The starting design is a 120-residue nanobody with no reliably defined position on its target, an archaeal SCP2 domain-containing protein. All structures and binding outcomes here are computed predictions rather than measurements.

Target sequence: MPKLFSEEWVKEYMRLLNESEEYEQAAKDWEGDFLFVVEPDEGLTEPMYIYLDLYHGKARDGYMVKDPSQVNAAFEFRGKYSNWKKLLNGEIDPIKGLVTGKFKLRGNMAKVMRYAKAAKALVEVAQKVETELPE

Starting nanobody: QLQLVESGGGLVQAGGSMRLSCAASGTIKGFITGWHRQAPGKQRELVARILADVTSYDDSVKGRFTISRDNTKNTVYLQMNSLKVEDTAVYYCAAIDQLIEDAPASKTYWGQGTQVTVSS

Modelled complex:
Amino acid sequence: MPKLFSEEWVKEYMRLLNESEEYEQAAKDWEGDFLFVVEPDEGLTEPMYIYLDLYHGKARDGYMVKDPSQVNAAFEFRGKYSNWKKLLNGEIDPIKGLVTGKFKLRGNMAKVMRYAKAAKALVEVAQKVETELPE
Amino acid sequence: QLQLVESGGGLVQAGGSMRLSCAASGTIKGFITGWHRQAPGKQRELVARILADVTSYDDSVKGRFTISRDNTKNTVYLQMNSLKVEDTAVYYCAAIDQLIEDAPASKTYWGQGTQVTVSS
Repeated sequence: MPKLFSEEWVKEYMRLLNESEEYEQAAKDWEGDFLFVVEPDEGLTEPMYIYLDLYHGKARDGYMVKDPSQVNAAFEFRGKYSNWKKLLNGEIDPIKGLVTGKFKLRGNMAKVMRYAKAAKALVEVAQKVETELPE
Repeated sequence: QLQLVESGGGLVQAGGSMRLSCAASGTIKGFITGWHRQAPGKQRELVARILADVTSYDDSVKGRFTISRDNTKNTVYLQMNSLKVEDTAVYYCAAIDQLIEDAPASKTYWGQGTQVTVSS
């Protein structure tokens, strides 16, 4: 099993996402890449950065980023590691995470809200990746 | 520049109900909108927030207050039921454009506030 947010995890995630009919339908007109930011807290000492190029219901590229200054994504979705774990085990959803302040979004919020079903599908696919959590 | 104007405050007896309105000068679609309150001598505290149809409430008001909004009227509402004396405060409408704390474009717009006084 790949460790959460490893390169292997990201490649498996992309494979599952690109097989998802639900995501494809909900995001068929979406154009915009993302930087996902996992901030340190309990159990994580260094931030993690994941890039995804999301386009018309597919992930065209995805990888772990060492230097986030080298990435200029249209959107950034940021939260502490503990909140990422809650998101991935289904305790919170991404829109509730934004409303409560557990997650922060940089980018066009109105556009993200038009695609709320797609955002939920992204998370649901991530929940399907067989994952070893870092300690 | 988004302007927010609250209305609907006033005097109400404990156990009563009141509805606050917040009219925005432009579209609130894409904003996290909400209500805060500040009692005398206290810090301003979050009461409720809404984004699309997803809501969040402070524990002290859950089950008694309901936030809603009408994007066609650019108006945010707070329905307050079963009011208590401790709900007495100035209530402020807020709209947050972006939430990333380190983003220079992040901005919170505030209304001027409306007084709610709950008498026993």

Residues are numbered sequentially along each chain, without an antibody numbering scheme. Each round makes replacements in the binding loops (CDR1, CDR2 and CDR3) of the reference, the best design so far.

## Round 1: Leu51 and Glu101

With arginine in place of Leu51 in CDR2 and tryptophan in place of Glu101 in CDR3, predicted affinity is lower than that of the starting design, which remains the reference. Both side chains grow, but neither design has a dependable pose, so contacts cannot explain the loss.

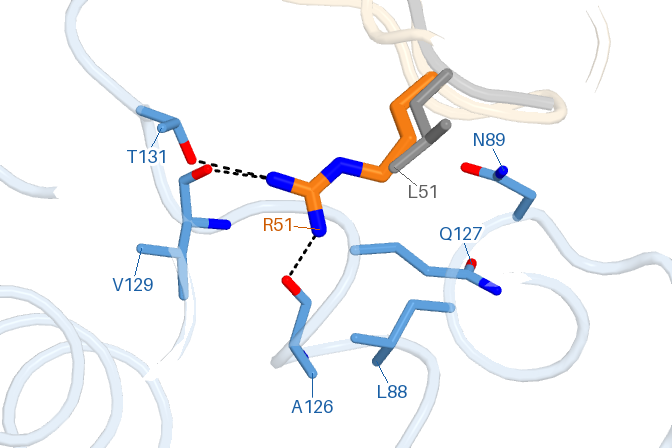
Arginine (new, orange) in place of Leu51 (old, gray), with the old binder overlaid on the new pose and target residues including Leu88, Asn89 and Gln127 in blue. Dashes in these pictures mark polar contacts in a single prediction; the text follows the consensus of the predictions, so the two can differ.

## Round 2: Ile32 and Ile100

With phenylalanine in place of Ile32 in CDR1 and leucine in place of Ile100 in CDR3, modelled engagement of the target wanes. Both positions stay hydrophobic while changing shape. The binder's placement is still uncertain, leaving the cause open, and neither replacement is kept.

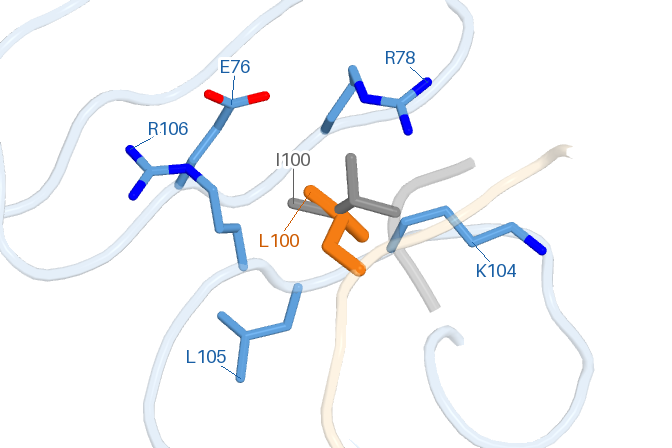
Leucine in place of Ile100, with target Glu76, Arg78, Lys104, Leu105 and Arg106.

## Round 3: Lys29 and Ser56

With isoleucine in place of Lys29 in CDR1 and aspartate in place of Ser56 in CDR2, affinity is predicted to rise far above that of the reference.

The binder now has a defined pose, with Ile29 against target Ala110 and Asp56 against target Thr100, both on helices. Isoleucine plausibly suits alanine's methyl group better than charged lysine does, while threonine offers aspartate a partly polar neighbor. Their contributions cannot be separated, and both enter the new reference.

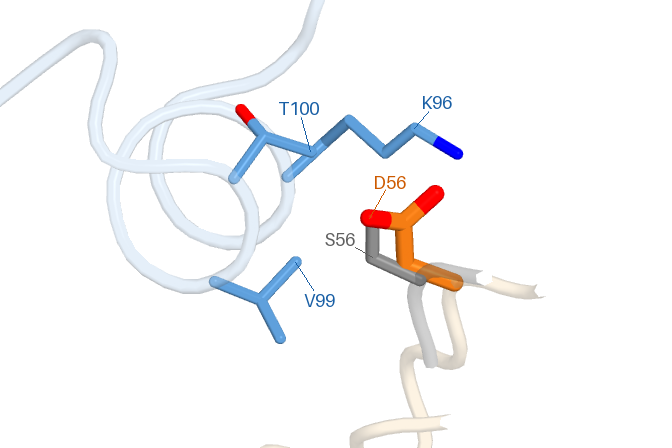
Aspartate in place of Ser56, with target Lys96, Val99 and Thr100.

## Round 4: Gln98 and Ile100

The variant with leucine in place of Gln98 and glycine in place of Ile100, both in CDR3, greatly underperforms the reference in computed binding.

Leucine keeps glutamine's contact with target Met109. However, Ile100 lies against target Glu76, Arg78, Lys104, Leu105 and Arg106, whereas glycine only grazes Arg106 and Gly107. Lost packing on the target's strands and a looser loop may both contribute. The pair is dropped.

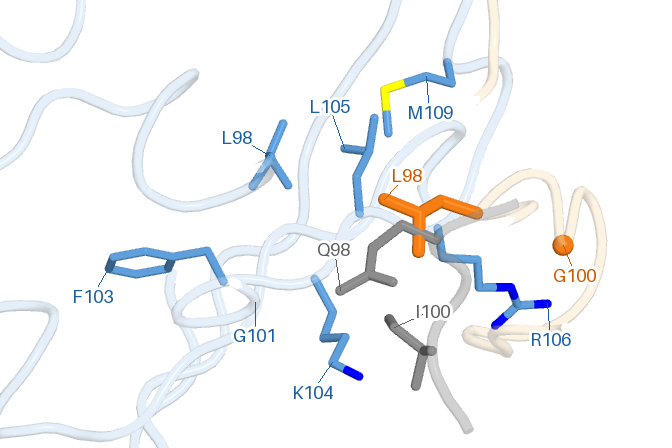
Leucine in place of Gln98 and glycine in place of Ile100, with target residues including Lys104, Arg106 and Met109.

## Round 5: Asp56 and Leu99

Swapped into the reference, lysines in place of Asp56 in CDR2 and Leu99 in CDR3 severely impair predicted binding.

Beforehand, Asp56 rests on target Thr100 and Leu99 brushes target Leu105 and Gly107; afterward, the binder cannot be placed reliably. Added positive charge may be unwelcome on a target face bearing Lys96, Lys104 and Arg106. The reference stands.

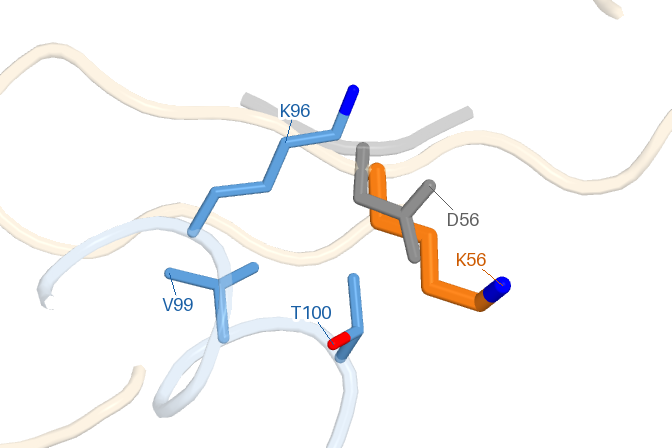
Lysine in place of Asp56, with target Lys96, Val99 and Thr100.

## Round 6: Leu51 and Gln98

The expected affinity conferred by asparagines in place of Leu51 and Gln98 trails that of the reference by a wide margin.

Leu51 sits on a hydrophobic patch formed by the target's helical Ile95, Leu98, Val99 and Met113, while the binder's Gln98 meets target Met109. The variant loses its defined pose and is set aside. Polar asparagine probably covers that patch poorly, though shortening Gln98 may also matter.

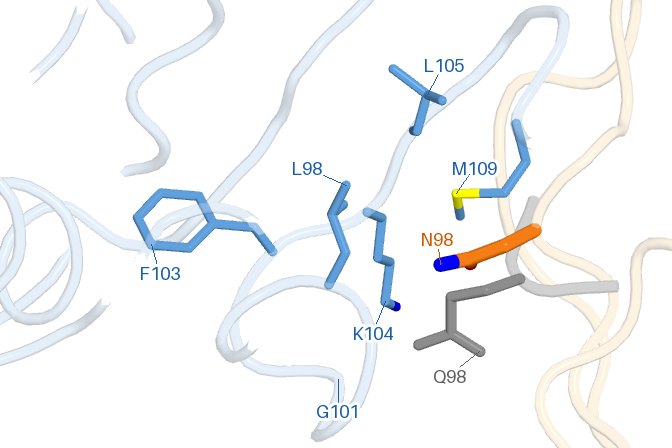
Asparagine in place of Gln98, with target residues including Leu98, Lys104, Leu105 and Met109.

## Round 7: Gly30

With tyrosine in place of Gly30 in CDR1, modelled affinity is lower than the reference's.

Glycine only skims target Met109 and Ala110. Tyrosine presses against target Ala110 and Met113, and the binder's Val54 gains contact with target Val99. Yet Ile29 loses target Ala110, and Leu51 loses target Leu98. The ring seems to make its contacts by displacing more useful ones, so glycine stays.

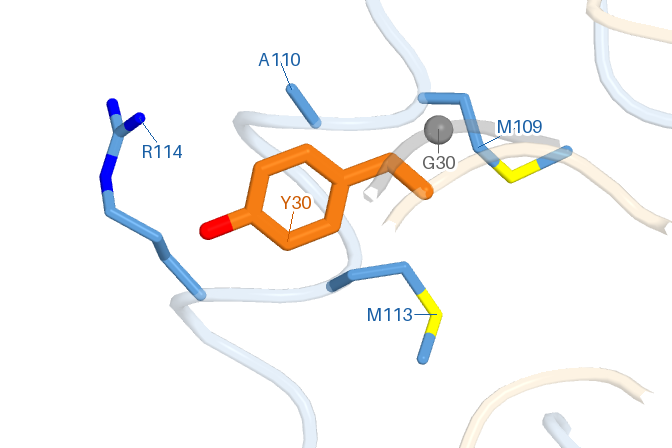
Tyrosine in place of Gly30, with target Met109, Ala110, Met113 and Arg114.

## Round 8: Ile100 and Glu101

With proline in place of Ile100 and tyrosine in place of Glu101, predicted engagement intensifies, and this variant becomes the reference.

Of isoleucine's broad footprint, proline retains only target Arg106. Tyrosine lightly touches the same arginine, where glutamate has no lasting partner. These contacts do not explain the gain. Proline restricts the backbone and might hold CDR3 in a useful shape, but either replacement could be responsible.

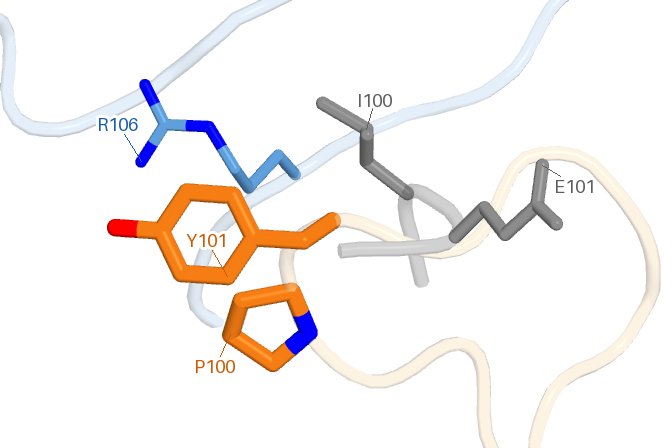
Proline in place of Ile100 and tyrosine in place of Glu101, with target Arg106 and the old binder overlaid on the new pose.

## Round 9: Pro100

With leucine in place of Pro100, affinity is expected to sink below that of the reference.

Proline leans on target Arg106, while the larger leucine finds no stable contact. This suggests that hydrophobicity alone is insufficient here, and that the residue's shape or its effect on the backbone matters. Proline is retained.

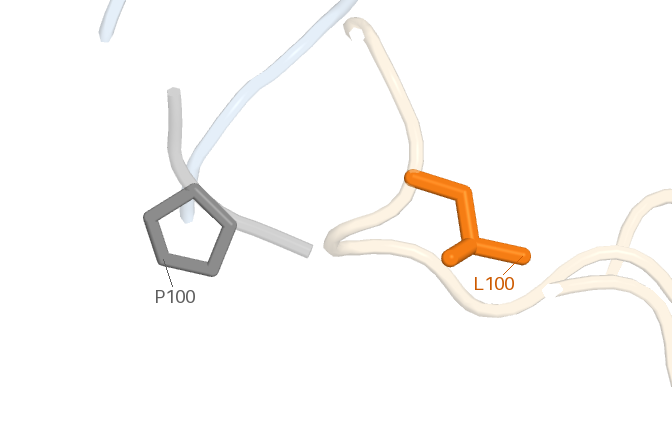
Leucine in place of Pro100, with the old binder overlaid on the new pose and no target residue near enough to draw.

## Round 10: Ala52 and Gln98

The variant with glycine in place of Ala52 in CDR2 and phenylalanine in place of Gln98 underperforms the reference in predicted binding.

Position 52 grazes target Met113 either way. Glutamine lightly touches target Leu98, Lys104, Leu105 and Met109, whereas phenylalanine settles against Lys104 and Met109. The binder's Tyr101 also gains packing with target Glu76 and a hydrogen bond to target Arg78, and its Asp102 forms a salt bridge with target Arg106. These additions leave the decline unexplained, and the pair is not adopted.

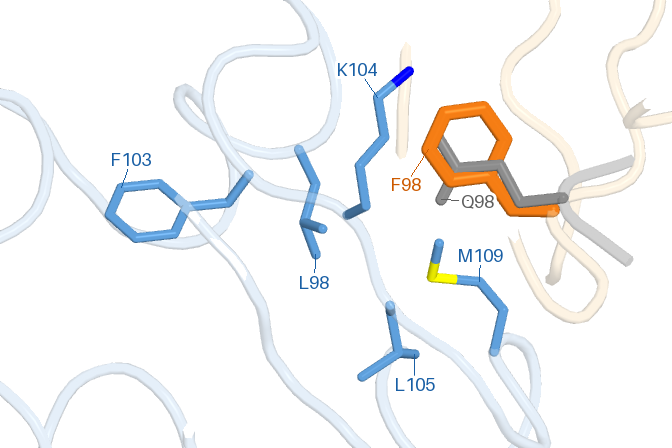
Phenylalanine in place of Gln98, with target Leu98, Phe103, Lys104, Leu105 and Met109.

## Round 11: Gln98 and Pro104

Introduced into the reference, phenylalanine in place of Gln98 and glycine in place of Pro104 impair computed binding.

The ring trades glutamine's scattered light contacts for packing on target Met109. Binder position 104, in CDR3, has no persistent contact before or after. Losing glutamine's polar amide or loosening the loop could account for the result, and neither replacement goes forward.

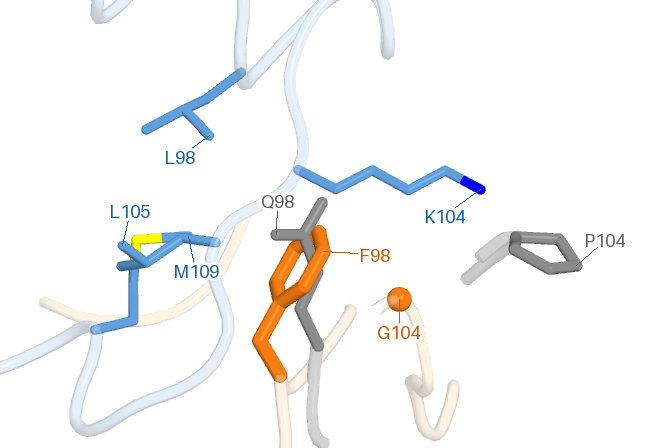
Phenylalanine in place of Gln98 and glycine in place of Pro104, with target Leu98, Lys104, Leu105 and Met109.

## Round 12: Ala52

The predicted affinity conferred by glycine in place of Ala52 alone exceeds that of the reference, and the replacement is carried forward.

Both residues merely brush target Met113, so direct contact offers no explanation. Removing the methyl group may let the backbone relax beside Leu51. Since glycine helps by itself, phenylalanine is the likely liability in round 10.

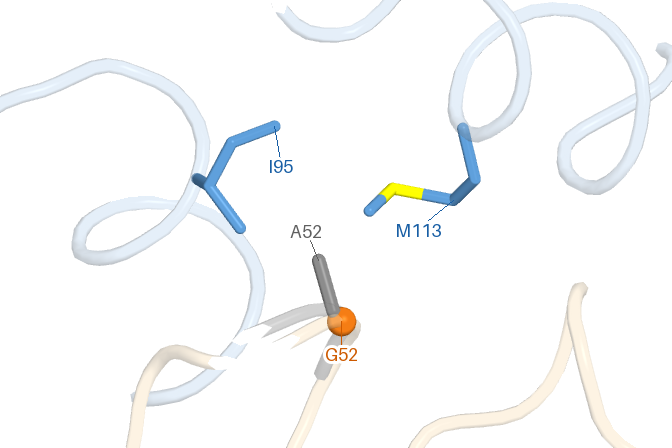
Glycine in place of Ala52, with target Ile95 and Met113.

## Round 13: Leu99

With asparagine in place of Leu99, modelled affinity is about the same as the reference's.

Leucine now lies along the target strand at Lys104, Leu105 and Arg106, while asparagine keeps only Arg106. The wider hydrophobic contact appears dispensable, with a neutral polar side chain serving about as well. Without a clear gain, leucine stays.

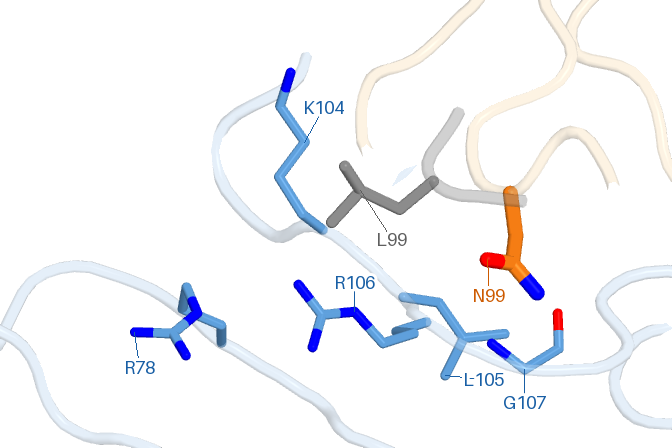
Asparagine in place of Leu99, with target Arg78, Lys104, Leu105, Arg106 and Gly107.

## Round 14: Gln98 and Tyr101

With phenylalanine in place of Gln98 and glutamate in place of Tyr101, computed engagement weakens, and the reference is unchanged.

In this reference, Gln98 hydrogen-bonds to the backbone of target Leu98 and Leu105 and rests against target Lys104. Phenylalanine's ring cannot make those bonds and meets target Met109 instead. Glutamate exchanges tyrosine's packing on target Gly107 for a glancing contact with target Arg106. Both losses may count.

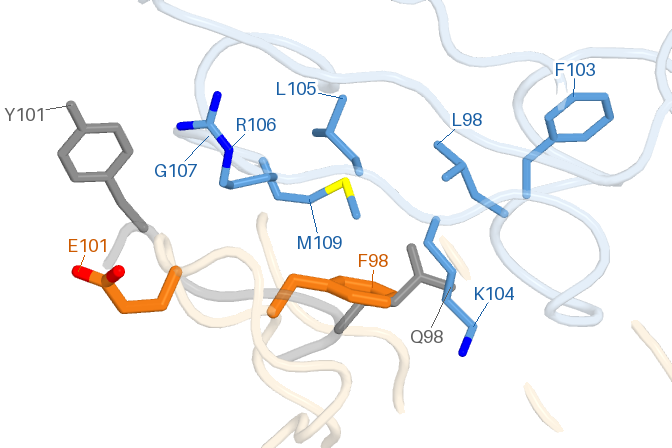
Phenylalanine in place of Gln98 and glutamate in place of Tyr101, with target residues including Leu98, Leu105, Arg106, Gly107 and Met109.

## Round 15: Gly52 and Leu99

With alanine in place of Gly52 and isoleucine in place of Leu99, affinity is predicted to fall below that of the reference.

Position 52 still skims target Met113, but isoleucine reduces leucine's strand packing to a light touch on target Arg106. Although Val54 gains target Val99, Ile32 loses it, and Gln98 loses both target Lys104 and its hydrogen bond to target Leu105. Alanine reverses an earlier gain, and isoleucine's branching near the backbone may also shift CDR3. Neither is kept.

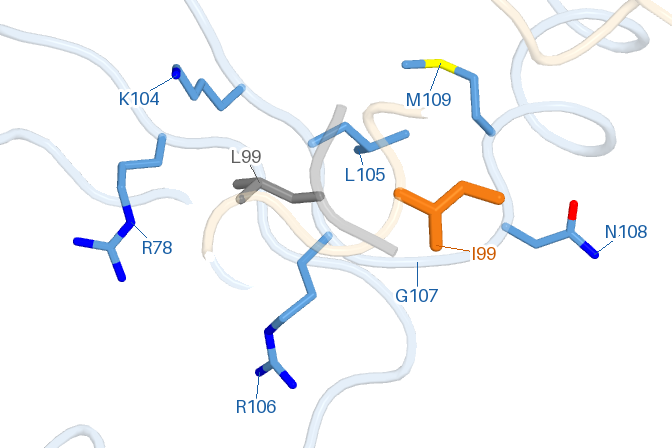
Isoleucine in place of Leu99, with target residues including Lys104, Leu105 and Arg106.

## Round 16: Leu51

The variant with aspartate in place of Leu51 falls far short of the reference in predicted binding and is discarded.

Leucine covers target Ile95, Leu98, Val99 and Met113; with aspartate, no dependable pose remains. Burying a charge on this nonpolar patch is probably costly. Together with round 6, this points to Leu51 as a hydrophobic anchor.

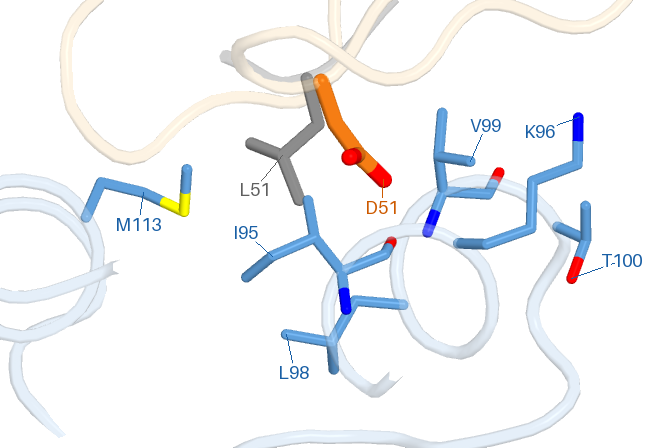
Aspartate in place of Leu51, with the variant overlaid on the earlier design's pose and target residues including Ile95, Leu98, Val99 and Met113.

## What the predictions favor

The best design is the reference from round 12, which carries Ile29, Gly52, Asp56, Pro100 and Tyr101. Its interface is confidently modelled, and its predicted binding is far better than the starting design's.

Final nanobody: QLQLVESGGGLVQAGGSMRLSCAASGTIIGFITGWHRQAPGKQRELVARILGDVTDYDDSVKGRFTISRDNTKNTVYLQMNSLKVEDTAVYYCAAIDQLPYDAPASKTYWGQGTQVTVSS

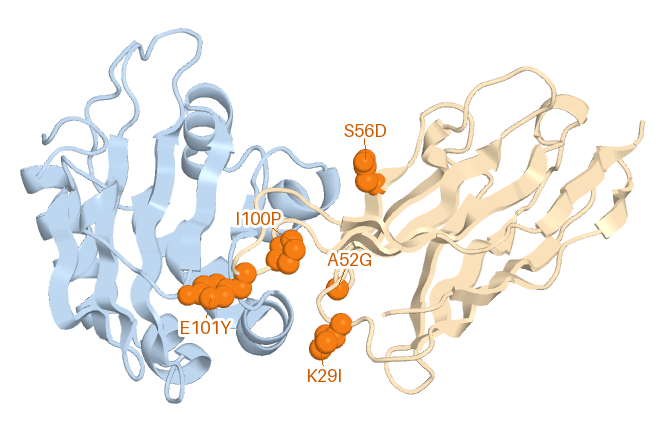
The whole final complex, with the target pale blue, the binder pale orange and side chains that differ from the start as orange spheres.

On the target's helices, the predictions favor aliphatic side chains, above all Leu51 on the hydrophobic patch. Around it, Ile29 meets target Ala110, Ile32 meets target Val99, and Val54 meets target Ile95 and Lys96. Polar contacts complete this side: Arg49 hydrogen-bonds to the backbone of target Val99, Thr55 makes a backbone hydrogen bond with target Lys96, and Asp56 rests on target Thr100.

Along the target's strand, they favor glutamine at binder position 98 for hydrogen bonds to the target backbone, leucine or asparagine at 99, and Pro100 paired with Tyr101. The binder's Ala103 adds a backbone hydrogen bond with target Arg106.

The predictions disfavor polar or charged residues at binder position 51, a bulky ring at 30, and even alanine instead of glycine at 52. On the evidence of paired replacements only, they also argue against substituting Gln98 or placing lysines at 56 and 99.